The site on this carbohydrate-binding domain-containing protein posed a mixed chemical problem. Its strands exposed hydrophobic side chains alongside histidines and glutamates, so a binder had to cover greasy surface without leaving the nearby polar groups short of water or partners.

The target sequence was: MKVGRIYKIDDFPWGRPDGSPESHAEIEFLEEGIFTILRSNEGNPRCTVTMTNGPVYQDSCMEFFFCPCPEQSIAYYNFELNALGTLYVGFSPDGTRKMSSAVDPAELIGKISVHSHIDRENCFWNVSFLIPYDFIRRRMPDFKGKKQKYITGNFYKCGDYTENPHYAVWNHIDSNIITKPDFHVAKYFGKIEL

The starting nanobody (VHH) was: QVQLVESGGGLVQAGGSLRLSCAASGITFSFYIMAWYRQDPGKQRALVARIYPNGKIYYDDSVKGRFTISRDNAKNTVHLQMNSLKPEDTAVYYCNALSTLTFRHYWGQGTQVTVSS

Predicted starting complex, target first:
Amino acid sequence: MKVGRIYKIDDFPWGRPDGSPESHAEIEFLEEGIFTILRSNEGNPRCTVTMTNGPVYQDSCMEFFFCPCPEQSIAYYNFELNALGTLYVGFSPDGTRKMSSAVDPAELIGKISVHSHIDRENCFWNVSFLIPYDFIRRRMPDFKGKKQKYITGNFYKCGDYTENPHYAVWNHIDSNIITKPDFHVAKYFGKIEL
Amino acid sequence: QVQLVESGGGLVQAGGSLRLSCAASGITFSFYIMAWYRQDPGKQRALVARIYPNGKIYYDDSVKGRFTISRDNAKNTVHLQMNSLKPEDTAVYYCNALSTLTFRHYWGQGTQVTVSS
Repeated sequence: MKVGRIYKIDDFPWGRPDGSPESHAEIEFLEEGIFTILRSNEGNPRCTVTMTNGPVYQDSCMEFFFCPCPEQSIAYYNFELNALGTLYVGFSPDGTRKMSSAVDPAELIGKISVHSHIDRENCFWNVSFLIPYDFIRRRMPDFKGKKQKYITGNFYKCGDYTENPHYAVWNHIDSNIITKPDFHVAKYFGKIEL
Repeated sequence: QVQLVESGGGLVQAGGSLRLSCAASGITFSFYIMAWYRQDPGKQRALVARIYPNGKIYYDDSVKGRFTISRDNAKNTVHLQMNSLKPEDTAVYYCNALSTLTFRHYWGQGTQVTVSS
């Protein structure tokens, strides 16, 4: 049985700058939560944000946005991490950026398992983290955990203050409609089957 | 090559205790999530306990308060202290290592635990 699925973050709706890294995500539904690895061949990641729920998008950053209960609600979580494993978690109750806000750091610190690794010699960095099903259910009580048939979501790579700012997605976003980089676009989430 | 070797299984009376050990080679624990699974005859392996590199622990509800998982990063070992054992705890117990870099699972050969009435 496969232990995970690979999601290539290789689509650049707003153009691909020279030197943009290759990135991917892998996920596995464990007994207690969604285990995610985000990996990029970015050999010299920008790493300045150290505070939980800080502006990690300014650094070399990878992101997992997902709607846990797509048949009932467009509400979504966003998990965003730099190469230090500094974590931002937001929730949008109505699927819009305007209503998105960071969750209380008390729900995250000591509660979300995060592991990070920067390998400058082999030119990659990688973060892994567990999203507990009980964490998801605090705002989305209908979420079925490991029995969930599917979720919707997207994976992103960015780095607003990196040497080469870039914006990559796994599931395509129509740049004729979303004309500037914007990841808070739940209607463009792809299907992720369990 | 990652290798996991379990020890500490055996026969014990109900109410007794056992301490399982798993010695790992070819890995550094800082990259691995460690776990104990059990397997009953004719059934799939089921999680008993998992311990993350940052020390976060998950237990199956059936063992909470009776079993304790721990890791020793200096010795590359993980342990399962099994107290207040019940006949229902009888199974083959497997050590598992899950890479935080590659998603690969590695398994030991298992150690038998038998709890008699």

All structures and outcomes here came from a predictive model rather than experiment, and real binding may differ. Residues are numbered sequentially along each chain, not by an antibody scheme. Each trial mutated the parent sequence, meaning the best binder design up to that point.

Trial 1 made K56R+Y58L in CDR2, where Lys56 grazed the target's Gly110 and Lys111, and Tyr58 lay against its Glu32. The model predicted severely impaired binding. It could not place the variant reliably. Leucine may have been a poor substitute for a flat ring, but the two mutations were not separated.

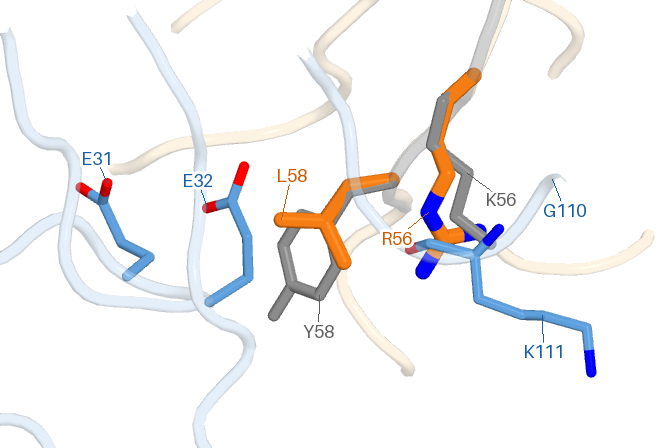
K56R+Y58L overlaid on the parent pose, with old side chains gray, new ones orange, and target Glu31, Glu32, Gly110 and Lys111 blue. In every panel, a dashed line is a polar contact in that particular model; the description keeps to bonds found in a majority of the models.

Trial 2, R50Y+N54F, stayed in CDR2. Arg50 formed salt bridges with target Glu31 and Glu32 and rested on Leu30, while the binder's Asn54 just reached target Ser113 and Val114. For this variant, predicted binding deteriorated sharply. No dependable complex emerged, plausibly because the glutamates lost their countercharge, although the added phenylalanine may also have interfered.

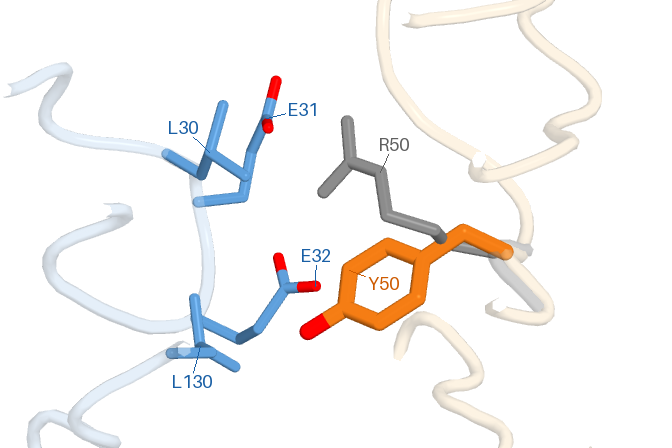
R50Y overlaid on the parent pose near target Leu30, Glu31, Glu32 and Leu130.

Trial 3 replaced the same salt-bridging arginine alone, as R50N. Computed affinity fell far below that of the parent sequence, and the docking was again uncertain. Asparagine is polar but short and neutral, which suggested that this acidic loop needed arginine's charge, its reach, or both.

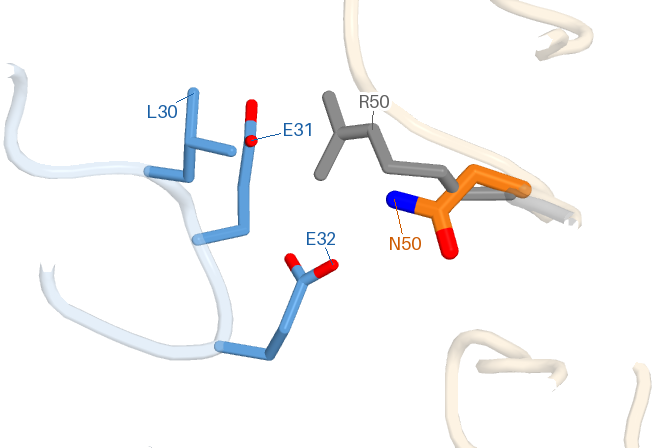
R50N overlaid on the parent pose beside target Leu30, Glu31 and Glu32.

Trial 4 was Y58R+F103R. Tyr58 touched target Glu32, and Phe103 in CDR3 covered target Glu26, Ile27, Glu28, Phe35 and Ile37. The model returned greatly weakened binding, with no credible arrangement of the chains. Nearby glutamates were apparently not enough to accommodate both arginines, perhaps because partly burying a charge is costly.

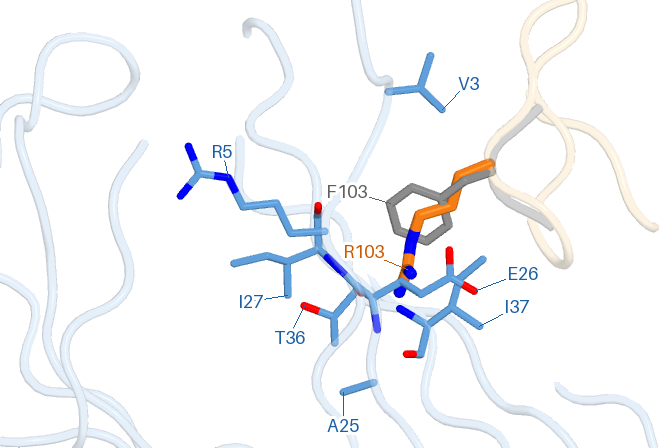
F103R overlaid on the parent pose, with target residues including Arg5, Glu26, Ile27 and Ile37.

In trial 5, L101I altered a CDR3 leucine that leaned on target His117. Binding was predicted to deteriorate markedly, and the variant had no trustworthy placement. Isoleucine branches closer to the backbone and might have disturbed the loop, but the contacts did not explain so large an effect.

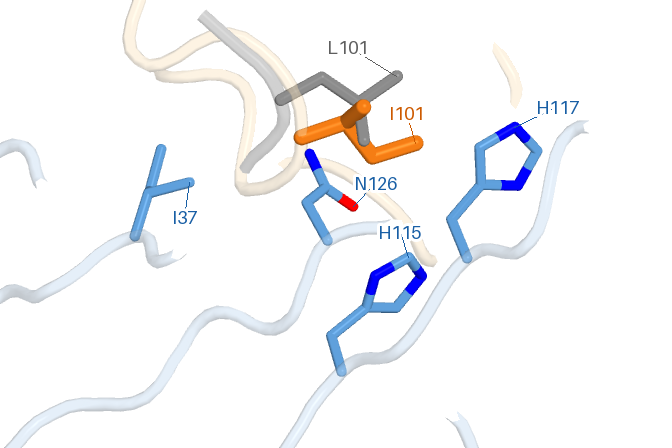
L101I with target Ile37, His115, His117 and Asn126.

Trial 6 introduced S30W+Y52M. Ser30 in CDR1 skimmed target His115, while Tyr52 in CDR2 hydrogen-bonded to target Glu32 and sat against Ser113 and Leu130. Expected affinity dropped steeply relative to the parent sequence, leaving no reliable interface to inspect. Either the missing tyrosine hydroxyl and ring or the bulk of tryptophan could have been responsible.

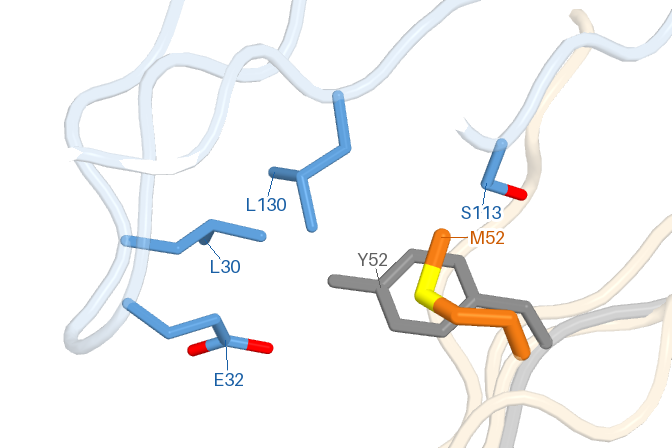
Y52M with target Leu30, Glu32, Ser113 and Leu130.

Trial 7, S30G+Y58F, changed the serine bordering target His115 and the tyrosine on target Glu32. The model indicated essentially unaltered binding. Gly30 made a backbone hydrogen bond to His115, and Phe58 kept the contact with Glu32, so the hydroxyl at binder position 58 seemed dispensable. Neither mutation was carried forward from this trial.

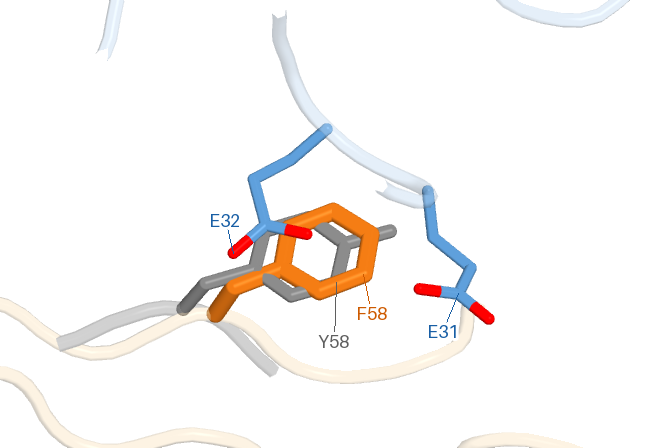
Y58F beside target Glu31 and Glu32.

Trial 8 made F31D in CDR1, where the phenylalanine lay across target His115 and His117. Predicted binding became much poorer, and no convincing pose remained. The histidines probably offered a surface for ring packing that a small carboxylate could not use.

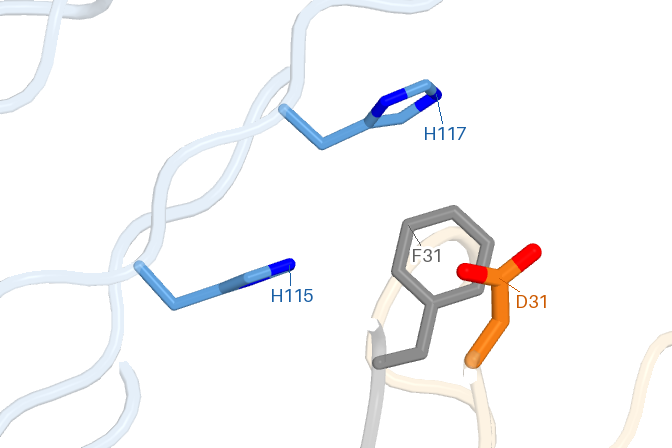
F31D with target His115 and His117.

Trial 9, Y52T, removed only the tyrosine spanning target Glu32, Ser113 and Leu130. Modelled affinity was far lower than for the parent sequence, with the binder's position unresolved. Threonine retains a hydroxyl, but was presumably too short to reach the glutamate or fill the ring's space.

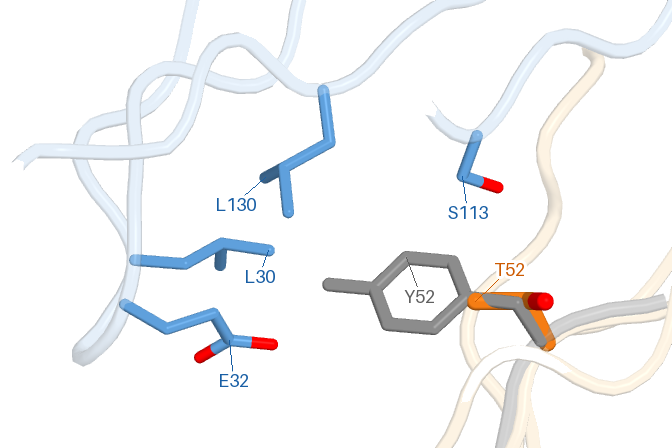
Y52T overlaid on the parent pose near target Leu30, Glu32, Ser113 and Leu130.

Trial 10 was Y58F+T102K. Tyr58 rested on target Glu32, and Thr102 in CDR3 brushed target Glu26 and Ile37. The model predicted improved binding, and this variant became the parent sequence. Phe58 kept the ring contact, Lys102 remained marginal, and the binder's Phe103 gained a backbone hydrogen bond to target Glu26. Lysine may have complemented the acidic surroundings, but it formed no salt bridge and was never tried alone, so the gain belonged to the pair.

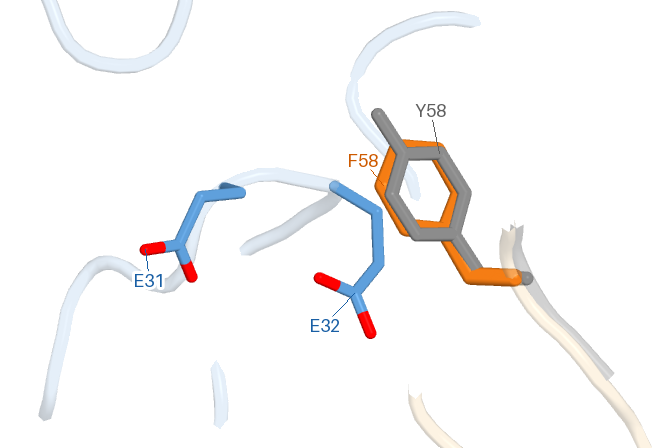
Y58F with target Glu31 and Glu32.

Trial 11 applied R50I+L101Y to that new parent. Arg50 still paired with target Glu31 and Glu32, and Leu101 now touched target His117 and Asn126. Binding was expected to deteriorate badly, and the complex could not be modelled with confidence. Both positions had already been sensitive to single mutations, so lost charge pairing and a crowded CDR3 were both plausible causes.

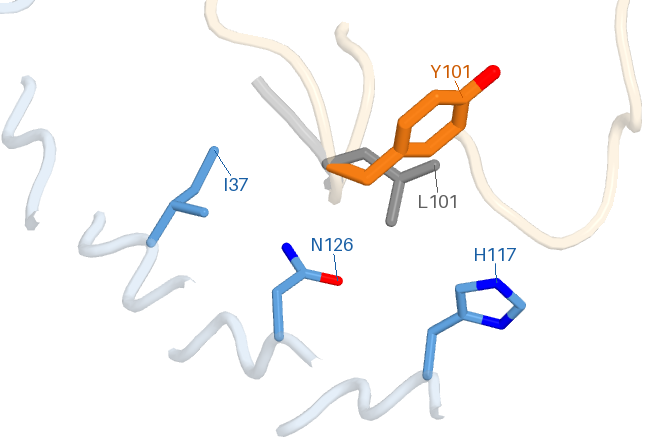
L101Y overlaid on the parent pose near target Ile37, His117 and Asn126.

In trial 12, L98D replaced a CDR3 leucine seated on target Leu30 and Phe35. Computed affinity decreased greatly from that of the parent sequence, with no secure docking. Aspartate would have put a charge against hydrophobic surface, close to the like charge of target Glu28.

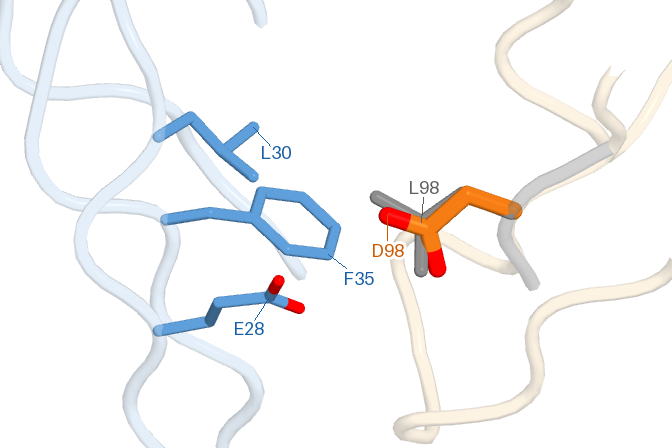
L98D overlaid on the parent pose beside target Glu28, Leu30 and Phe35.

Trial 13, T100W, changed a CDR3 threonine that touched and hydrogen-bonded to target His115. The model predicted strongly impaired binding. Yet Trp100 contacted target Phe35, Ser113, His115, Ser128 and Phe129, and made a backbone hydrogen bond to Ser128. The binder's Lys56 also gained a hydrogen bond to the backbone of target Lys111. However, the threonine's hydrogen bond was gone, binder Phe31 left target His117, and binder Arg50 lost its packing against target Glu32. The large indole seemed to have won its contacts at the expense of more useful ones.

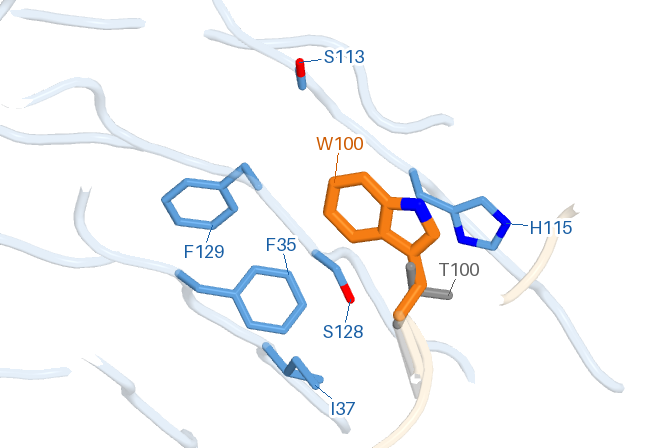
T100W among target Phe35, Ile37, Ser113, His115, Ser128 and Phe129.

Trial 14 made S30Q at a serine whose backbone, in this parent, hydrogen-bonded to target His115. Predicted binding persisted about unchanged, and the parent sequence was retained. Gln30 only grazed the histidine, suggesting that the hydrogen bond contributed little.

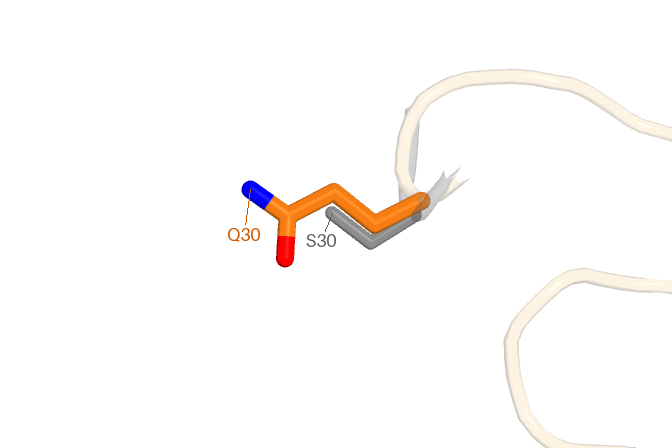
S30Q on the binder, with no target residue near enough to draw.

Trial 15 was F103P. Phe103 now lay against target Gly4, Glu26 and Glu28, with its backbone hydrogen bond to Glu26. Expected affinity increased over the parent sequence, and the mutation was carried forward. Pro103 contacted target Glu26 and Ile37, without that hydrogen bond. The contacts alone did not explain the gain, though proline's restricted backbone may have held CDR3 in a suitable shape.

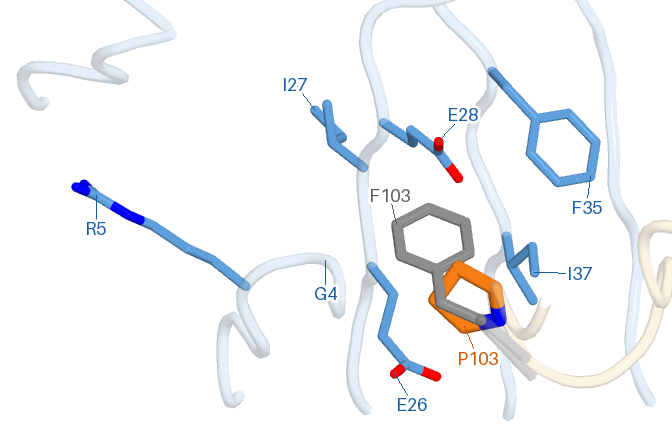
F103P with target residues including Gly4, Glu26, Glu28, Phe35 and Ile37.

Trial 16, K56I, replaced the CDR2 lysine, which by then rested on target Lys111. The model indicated improved binding, and the mutation was kept. Ile56 lay along the target loop of Gly110, Lys111, Ile112 and Ser113. It probably fitted that surface more closely while removing a positive charge from beside the target's lysine.

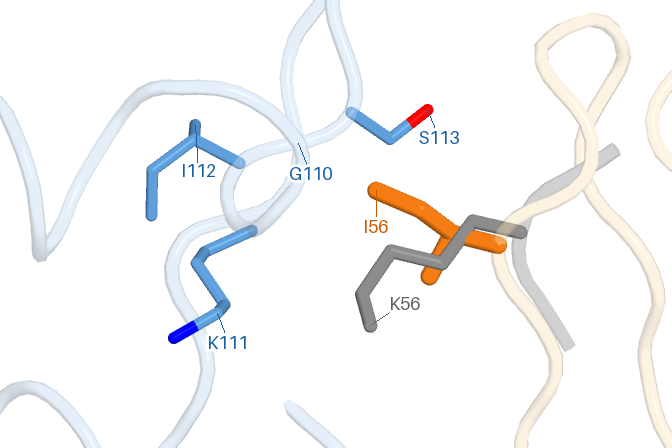
K56I against target Gly110, Lys111, Ile112 and Ser113.

The best design overall carried K56I+Y58F+T102K+F103P. It was predicted to bind far better than the starting nanobody, through a confidently modelled interface.

Its sequence was: QVQLVESGGGLVQAGGSLRLSCAASGITFSFYIMAWYRQDPGKQRALVARIYPNGIIFYDDSVKGRFTISRDNAKNTVHLQMNSLKPEDTAVYYCNALSTLKPRHYWGQGTQVTVSS

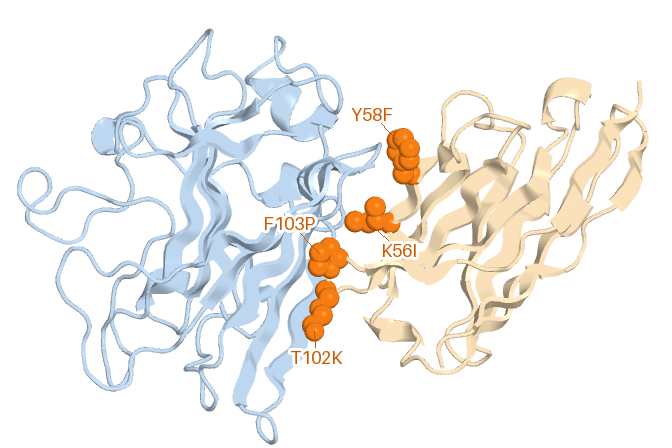
The final complex, with the target pale blue, the binder pale orange, and side chains that differ from the start as orange spheres.

Taken together, the predictions favored a binder with long polar side chains, Arg50 and Tyr52, reaching the target's Glu31 and Glu32 loop. Over the strands they favored binder Phe31 on target His115 and His117, binder Leu98 on target Leu30 and Phe35, and a small Thr100 followed by Leu101 beside those histidines. Around this core, the preferred binder had isoleucine at 56, proline at 103, and phenylalanine at 58 together with lysine at 102, while position 30 tolerated glycine or glutamine. The changes to avoid, on these predictions, were replacing Arg50 or Tyr52, putting aspartate at 31 or 98, forcing tryptophan into 100, and even swapping leucine for isoleucine at 101.